Interviewer: The target is the mosquito protein AGAP012325-PA, or possibly one domain of it: MKLLFATVLLAVCAAAQPLTDDQMKKAEGFALGCLEQHKGLNKEHLVLLRDGDFSKVDADTKCFLRCFLQQANFMDAAGKLQNDYVIERLSLNREKSKVEALVKKCSAGVEVEDSCETAFRAVECYHREKASLL

The starting design is a 67-residue minibinder: SREELRELLREFIRRAYAEFAEEVRERRRRNGESPEEPSNEDVLEAAGFMFFDELLSVFVELLEEEE

Backbone model:
């Protein structure tokens, strides 16, 4: 689609702004980058996580979760949870006081030396508690 | 095929972005805040977290096609 026509069409369709090709490539990179770094990832453990079962995931899956949190800047390179940043981002579409309560609950006592384990514990808690943001 | 799965991922991204951006716009309207659109990066980072279960489903399908 030519840039001129895209500009005119976007003005006519003011109800929604489509993603640009560059923005789509960045979003694909966020989604796929950690899969490419973890090519031996156990599919059945991802199915368990999807279904809310955090009881039997292996270390590779926990490090995949760390990779995802680090890509989103929710965890820094040293393995520290970036709680203020998480609150800022999750409050975009949710009540800030509820997001603050969730982040405080889910960061309490989860940071350990193994940052893959830290990430796993944080994600498990967020998955368990995200309904409180409704 | 891999091209079909890549398109499945793109469709998930479009849907997650549209839903999250609309929720942010509505929240800003209700709160009397600036009508400025949220940045796409801010929306996509937060949407990945909020729709993680659906993203995991896409990942499972991608891994199945690698076999």
């Amino acid at each position: 689609m030519k840039l001129l026509f895209a500009t005119v069409l976007l003005a006519v369709c003011a109800a929604a702004q489509p993603l640009t090709d560059d923005q789509m490539k960045k979003a694909e990179g966020f989604a796929l980058g950690c899969l490419e770094q973890h090519k031996g990832l156990n599919k059945e453990h991802l199915v368990l996580l999807r279904d809310g079962d955090f009881s039997k995931v292996d270390a590779d899956t926990k490090c995949f979760l760390r990779c995802f949190l680090q890509q989103a800047n929710f965890m820094d390179a040293a393995g520290k949870l970036q709680n203020d940043y998480v609150i800022e981002r999750l409050s975009l579409n949710r009540e800030k006081s509820k997001v603050e309560a969730l982040v405080k609950k889910c960061s309490a006592g989860v940071e350990v030396e193994d940052s893959c384990e830290t990430a796993f514990r944080a994600v498990e808690c967020y998955h368990r508690e995200k309904a409180s943001l409704l | 095929s891999r091209e079909e799965l890549r398109e499945l991922l793109r469709e998930f991204i479009r849907r997650a972005y549209a839903e999250f951006a609309e929720e942010v716009r509505e929240r800003r309207r209700r709160n009397g805040e600036s009508p400025e659109e949220p940045s796409n990066e801010d929306v996509l980072e937060a949407a990945g977290f909020m729709f993680f279960d659906e993203l995991l489903s896409v990942f499972v399908e991608l891994l199945e096609e690698e076999e």

How does it sit?

Designer: Two helices lie against a mostly helical surface. The binder's first helix runs past target Met24, Glu28 and Leu32 and reaches Asn93. Its second sets hydrophobic side chains against target Leu35, Phe64, Phe68 and Leu90, with salt bridges nearby. All structures and effects here are computed, from comparisons of predicted interfaces, and none is measured.

Interviewer: What happens when the binder gets p.Glu41Asp + p.Leu55Arg?

Designer: This candidate is a poorer predicted binder. Glu41 originally pairs with target Lys26, and Leu55 rests against target Phe68. The edited binder cannot be placed reliably, so its contacts are unknown. Putting a charge beside an aromatic ring in place of leucine may be costly, but the edits aren't separated.

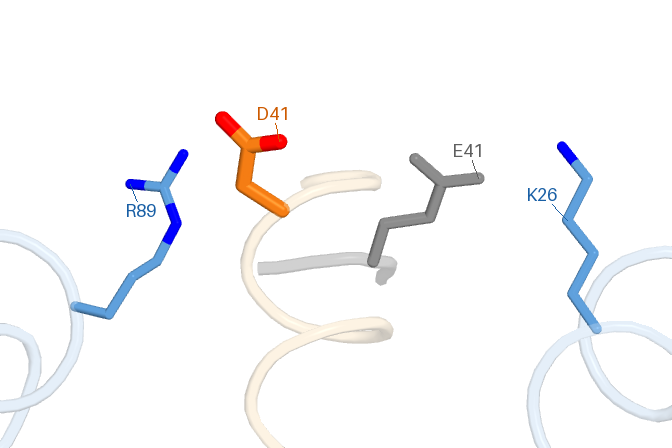
p.Glu41Asp is overlaid on the earlier pose near target Lys26 and Arg89, with the old side chain gray, the new one orange and target residues blue. The close-ups each come from a single predicted structure, whose polar contacts are dashed; the text counts only contacts that most of the models share.

Interviewer: And p.Arg10Lys?

Designer: It is predicted to be harmless, with no real gain. Lysine keeps arginine's contact with target Met24 and Glu28 but loses the salt bridge to Glu28, which therefore seems dispensable. The starting design remains the running best.

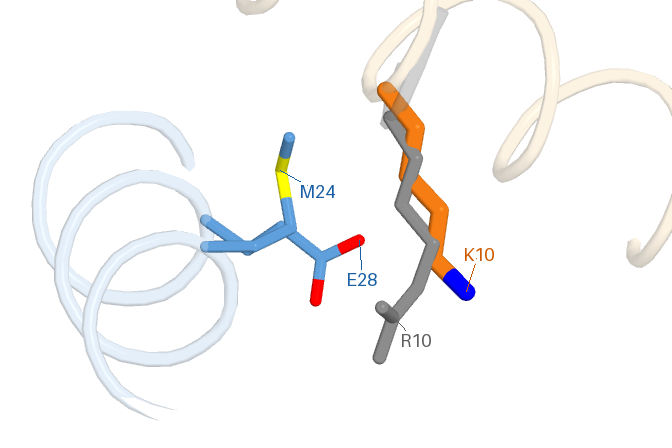
p.Arg10Lys is shown with target Met24 and Glu28.

Interviewer: What about p.Gly48Phe + p.Val60Ile?

Designer: The pair is predicted to improve binding and becomes the running best. Gly48 only grazes target Phe68, whereas phenylalanine reaches target Ala27 and Phe30, plausibly filling space that glycine leaves empty. Ile60 keeps valine's contacts with target Lys43, Leu46 and Val47 and adds Arg50. This comparison alone can't divide the credit.

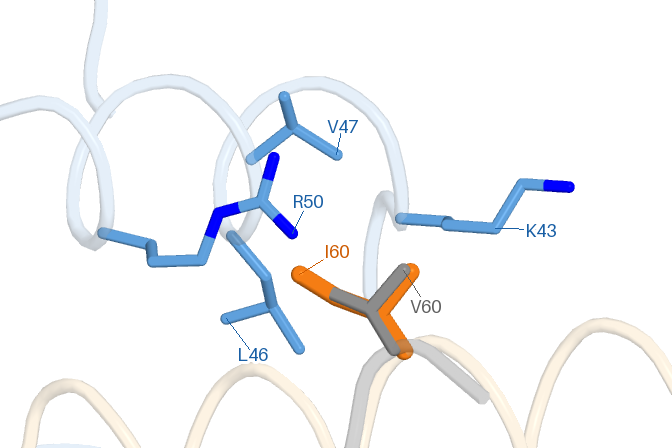
p.Val60Ile appears among target Lys43, Leu46, Val47 and Arg50.

Interviewer: From there, how does p.Asp42Glu + p.Ile60Val fare?

Designer: Predicted binding is about the same, so neither edit is kept. The longer acid at binder position 42 preserves the salt bridge to target Arg89, while valine gives up target Arg50. That hints that Phe48 matters more than Ile60.

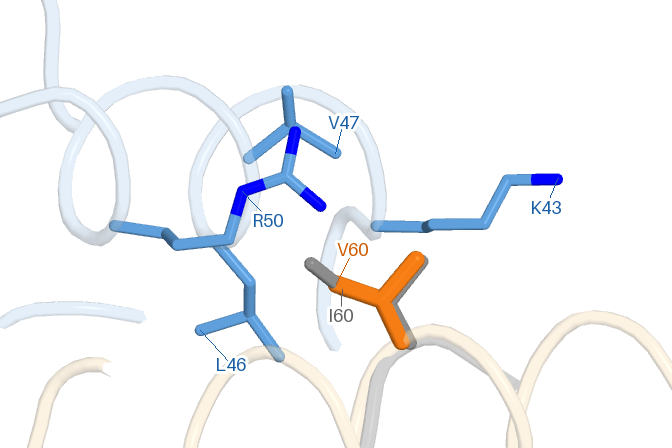
p.Ile60Val is shown beside target Lys43, Leu46, Val47 and Arg50.

Interviewer: And p.Glu45Asn + p.Ala46Tyr?

Designer: These are computed to be neutral, leaving the running best in place. Glu45 hydrogen-bonds to target Tyr85 and pairs with Arg89; asparagine instead touches target Ala72 and Phe74. Binder position 46 shifts from target Arg89 to Asn93. New contacts, including a salt bridge from binder Arg27 to target Glu95, may offset the losses.

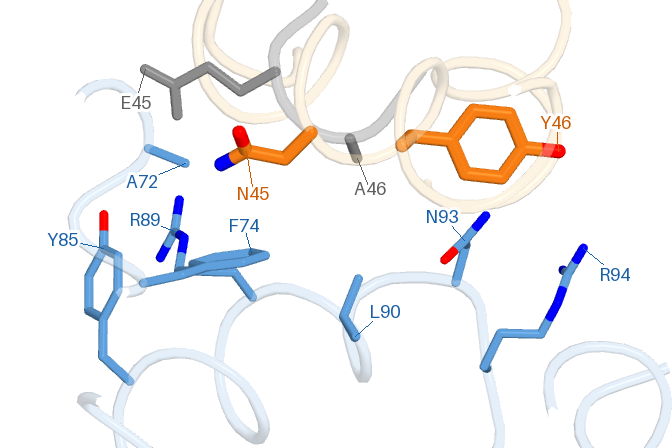
p.Glu45Asn + p.Ala46Tyr are shown near target Ala72, Phe74, Tyr85, Arg89 and Asn93.

Interviewer: What does p.Glu41Ile + p.Asp53Thr do?

Designer: It is predicted to impair binding and is dropped. Glu41 only brushes target Gln23 and Lys26, and isoleucine finds no lasting partner. Threonine trades Asp53's salt bridge to target Lys130 for contact with target Arg50. Losing two acids near lysines could hurt, though binder Arg27 also lets go of target Arg94.

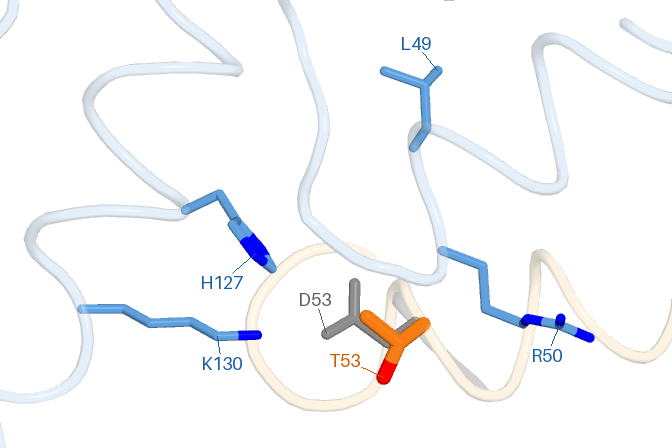
p.Asp53Thr appears with target Leu49, Arg50, His127 and Lys130.

Interviewer: How about p.Glu45Arg + p.Phe52Tyr?

Designer: The combination is predicted to be harmless but no help, and it isn't kept. Arginine abandons target Tyr85 and Arg89 for Phe30 and Ala72. Tyrosine still meets target Leu65 but exchanges Phe68 for Val123. Binder Asp53 also loses its bridge to target Lys130, so neither that bridge nor Glu45's looks essential.

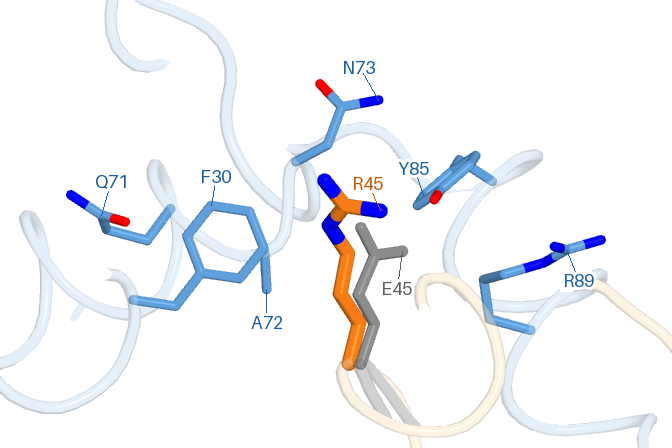
p.Glu45Arg is shown near target Phe30, Ala72, Tyr85 and Arg89.

Interviewer: And p.Leu9Glu + p.Arg14Trp?

Designer: This is a much poorer predicted binder, with no dependable pose to inspect. Before the edits, Leu9 nestles against target Glu28, Ala31 and Leu32, and Arg14 touches target Met24. Glutamate would put a charge against nonpolar residues and next to another acid, a plausible cause, although the bulky tryptophan may contribute.

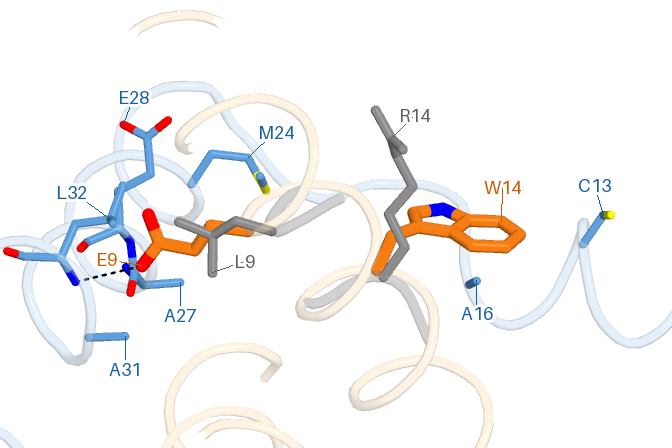
p.Leu9Glu + p.Arg14Trp are shown with target Met24, Glu28, Ala31 and Leu32.

Interviewer: What comes of p.Arg25Trp + p.Phe52His?

Designer: They are computed to be unfavorable and are set aside. Arg25 touches target Ala16, while tryptophan makes no consistent contact. Histidine leaves Phe52's partners, target Leu65 and Phe68, to hydrogen-bond with His127 and touch Lys130. Tyrosine retains Leu65 and is tolerated, so leaving that hydrophobic patch altogether may be the cost.

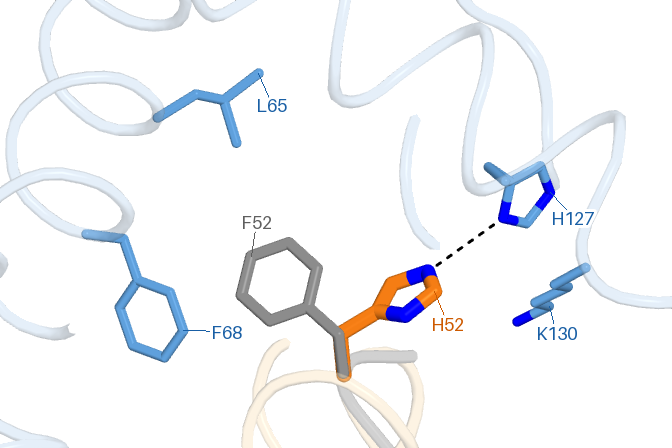
p.Phe52His appears with target Leu65, Phe68, His127 and Lys130.

Interviewer: And p.Glu19Ile + p.Phe59Tyr?

Designer: That gives a better predicted binder, the new running best. Tyrosine keeps phenylalanine's contacts with target Ala31, Leu35 and Phe64, and adds a hydrogen bond to the Ala31 backbone. Neither residue at binder position 19 regularly meets the target. The added bond is the more visible explanation, but an indirect effect of Ile19 remains possible.

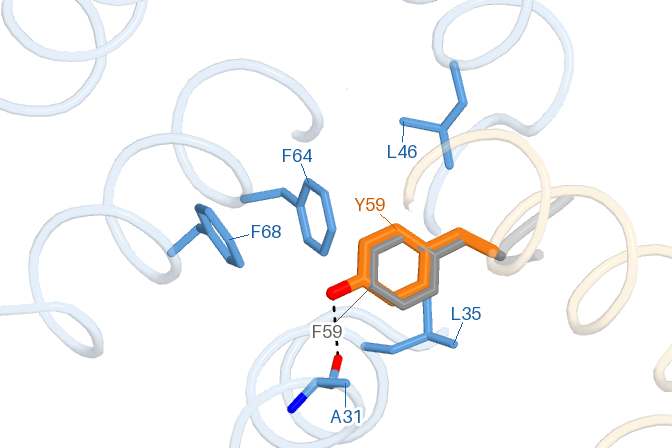
p.Phe59Tyr is shown among target Ala31, Leu35, Leu46, Phe64 and Phe68.

Interviewer: What does p.Ile60Val do on its own?

Designer: It leaves predicted binding essentially unchanged, and Ile60 stays. Valine holds target Lys43, Leu46 and Val47 but loses Arg50, as does binder Ser57's hydrogen bond. Either branched side chain seems adequate, which again points to Phe48 for the earlier gain.

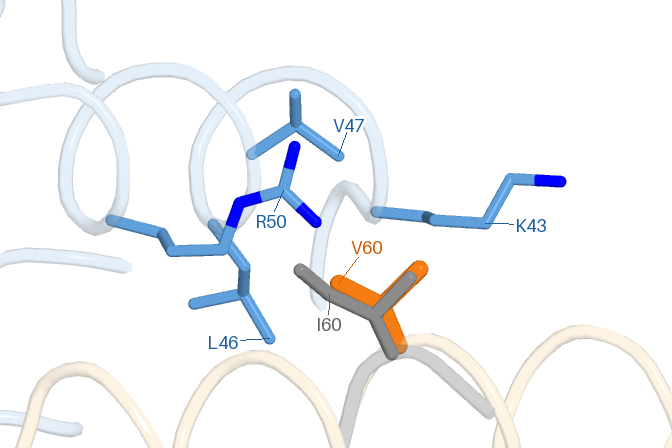
p.Ile60Val is drawn against target Lys43, Leu46, Val47 and Arg50.

Interviewer: And p.Asn40Leu?

Designer: It is predicted to be helpful and joins the running best. Leucine gives up asparagine's hydrogen bond to target Gln23 but still lies against Gln23 and Leu19. Binder Leu44 gains target Ala27 and Phe30, and binder Asp42 gains a backbone hydrogen bond to target Arg89. A nonpolar side chain probably suits target Leu19 better and helps seat the second helix.

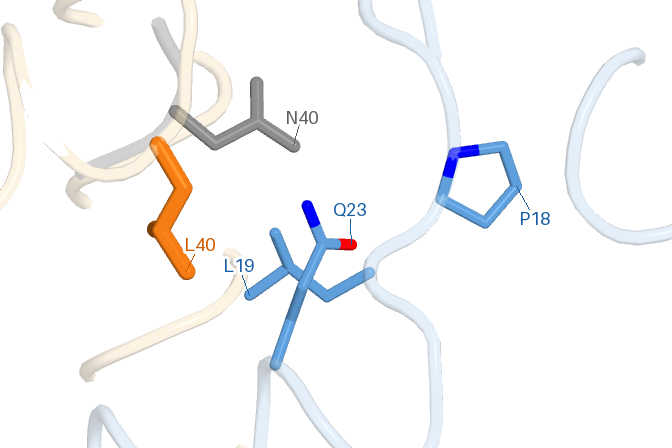
p.Asn40Leu appears beside target Pro18, Leu19 and Gln23.

Interviewer: What about p.Phe48Ile?

Designer: Isoleucine is predicted to be harmful, so Phe48 stays. The ring spans target Phe30, Ala31 and Phe68, while the smaller side chain misses Ala31. Binder Leu56 also loses target Leu46. The site appears to reward an aromatic ring's size and shape beyond hydrophobicity alone.

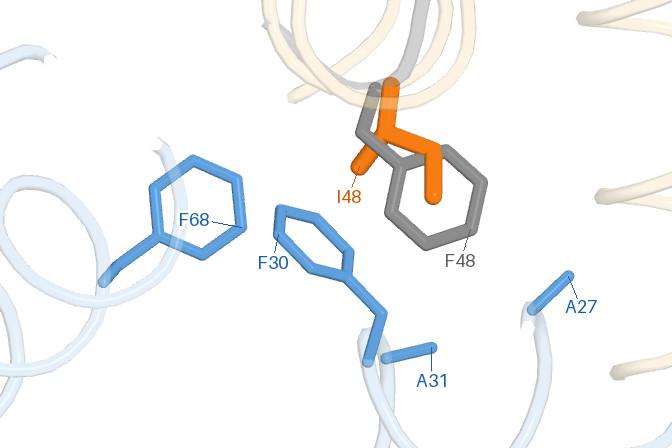
p.Phe48Ile is shown with target Ala27, Phe30, Ala31 and Phe68.

Interviewer: And p.Arg28Lys?

Designer: It is computed to make no appreciable difference and isn't carried forward. Neither side chain has a persistent partner on the target, and the positive charge is preserved.

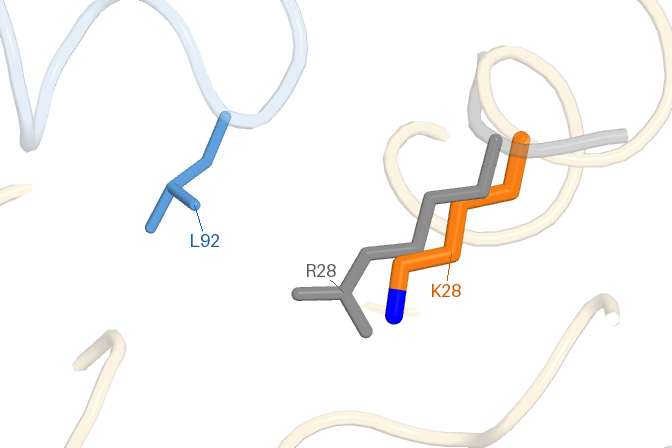
p.Arg28Lys is shown with target Leu92.

Interviewer: How does p.Leu40Asn + p.Glu45Thr compare?

Designer: It is a poorer predicted binder than the running best. Asparagine regains the hydrogen bond to target Gln23 but loses Leu19. Glu45 reaches target Phe30, Ala72, Phe74, Tyr85 and Arg89, of which threonine keeps only Ala72. Undoing the favorable leucine could explain the decline, so threonine's share is uncertain.

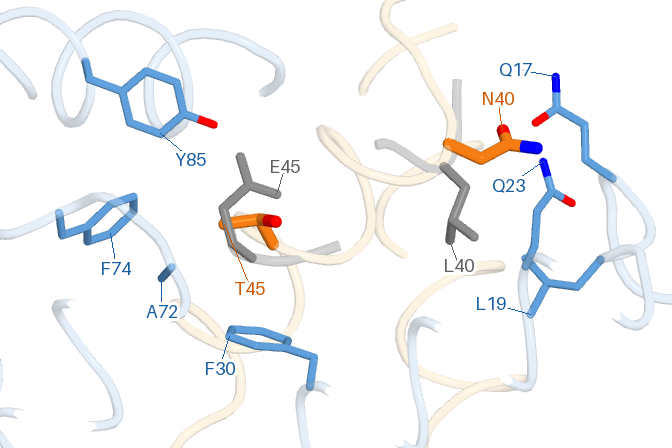
p.Leu40Asn + p.Glu45Thr appear near target Leu19, Gln23, Ala72 and Tyr85.

Interviewer: And p.Glu45Met + p.Tyr59Phe?

Designer: These are predicted to impair binding and are not kept. Methionine lies against target Phe74, Tyr85, Arg89 and Leu90 without glutamate's polar bonds. Phenylalanine adds target Phe68 but forfeits the hydrogen bond to the Ala31 backbone. Since other candidates tolerate losing Glu45, the missing hydroxyl is a reasonable suspect, though it isn't isolated.

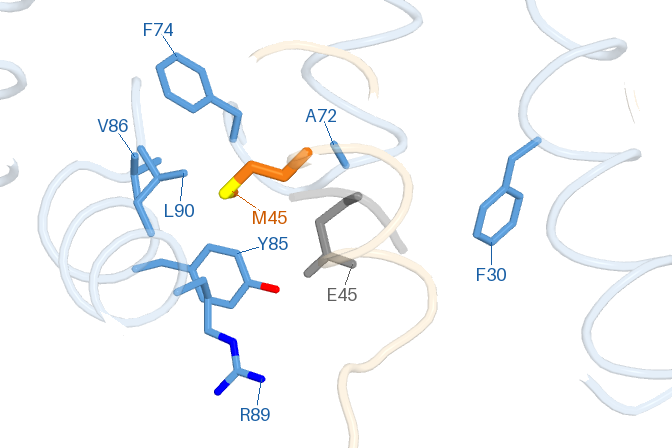
p.Glu45Met is shown among target Phe74, Tyr85, Arg89 and Leu90.

Interviewer: What happens with p.Leu44Ala + p.Ser57Pro?

Designer: The pair is computed to be strongly unfavorable and is discarded. Alanine loses Leu44's hold on target Ala27 and Phe30, touching Ala72 instead. Proline hardly reaches target Arg50, to which Ser57 hydrogen-bonds. That bond seemed expendable earlier, so lost hydrophobic contact or proline distorting the second helix is likelier to be responsible.

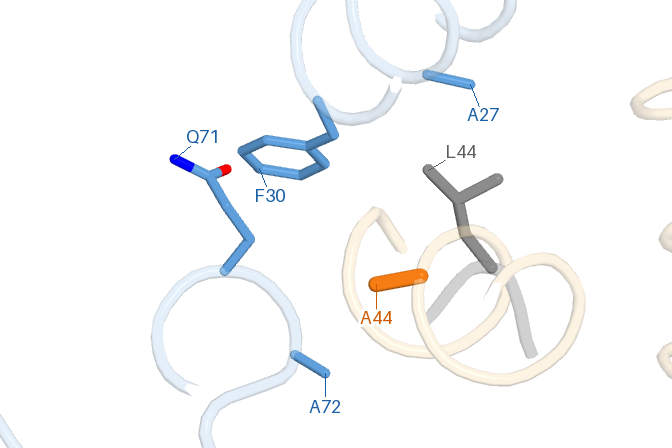
p.Leu44Ala appears with target Ala27, Phe30, Gln71 and Ala72.

Interviewer: And p.Leu9Lys?

Designer: This edit alone makes a far poorer predicted binder. Lysine forms a salt bridge with target Glu28 and still touches Leu32, but loses Ala31. Both charges tried here accompany large declines, suggesting that this spot needs a nonpolar side chain, even with an acid nearby.

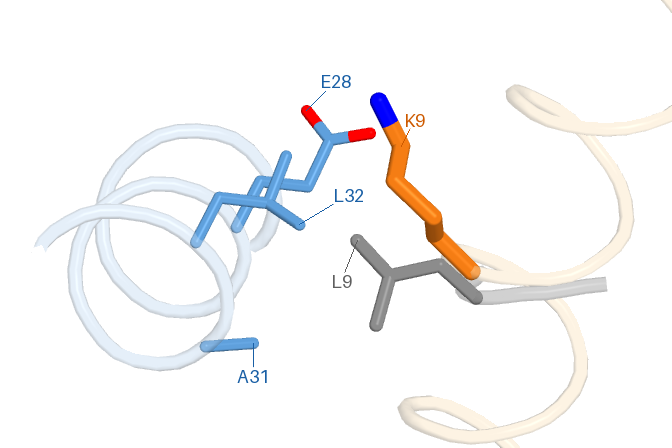
p.Leu9Lys is shown with target Glu28, Ala31 and Leu32.

Interviewer: Which design is best overall?

Designer: The one carrying p.Glu19Ile + p.Asn40Leu + p.Gly48Phe + p.Phe59Tyr + p.Val60Ile is a far better predicted binder than the start, with a confidently modelled interface. Its sequence is: SREELRELLREFIRRAYAIFAEEVRERRRRNGESPEEPSLEDVLEAAFFMFFDELLSVYIELLEEEE

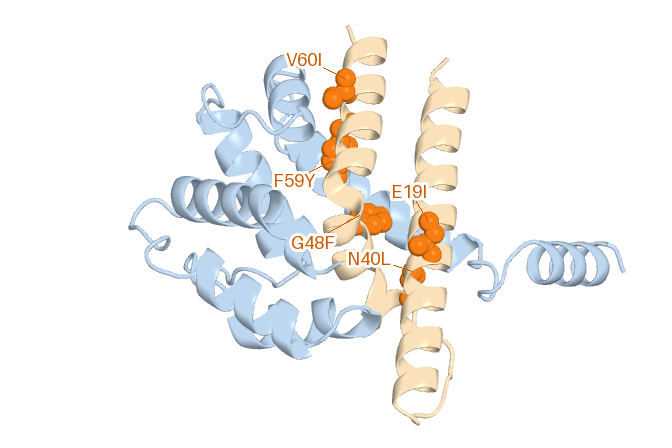
The whole final complex is shown with the target pale blue, the binder pale orange and side chains that differ from the start as orange spheres.

Interviewer: What does this target want from a binder?

Designer: The predictions favor well-fitted hydrophobic side chains. Single edits support binder Leu9 against target Ala31 and Leu32, binder Leu40 against target Leu19, and binder Phe48 across target Phe30, Ala31 and Phe68. Paired edits suggest, less firmly, keeping binder Leu44 near target Phe30, phenylalanine or tyrosine at binder position 52 near target Leu65, and binder Tyr59 bonded to the target's Ala31 backbone. Binder position 60 accepts valine or isoleucine, and several individual salt bridges appear dispensable.

The predictions disfavor a charge at binder position 9 and shrinking Phe48 to isoleucine. They also caution against arginine at binder position 55, proline within the second helix, and trading hydrophobic contact for a new polar bond.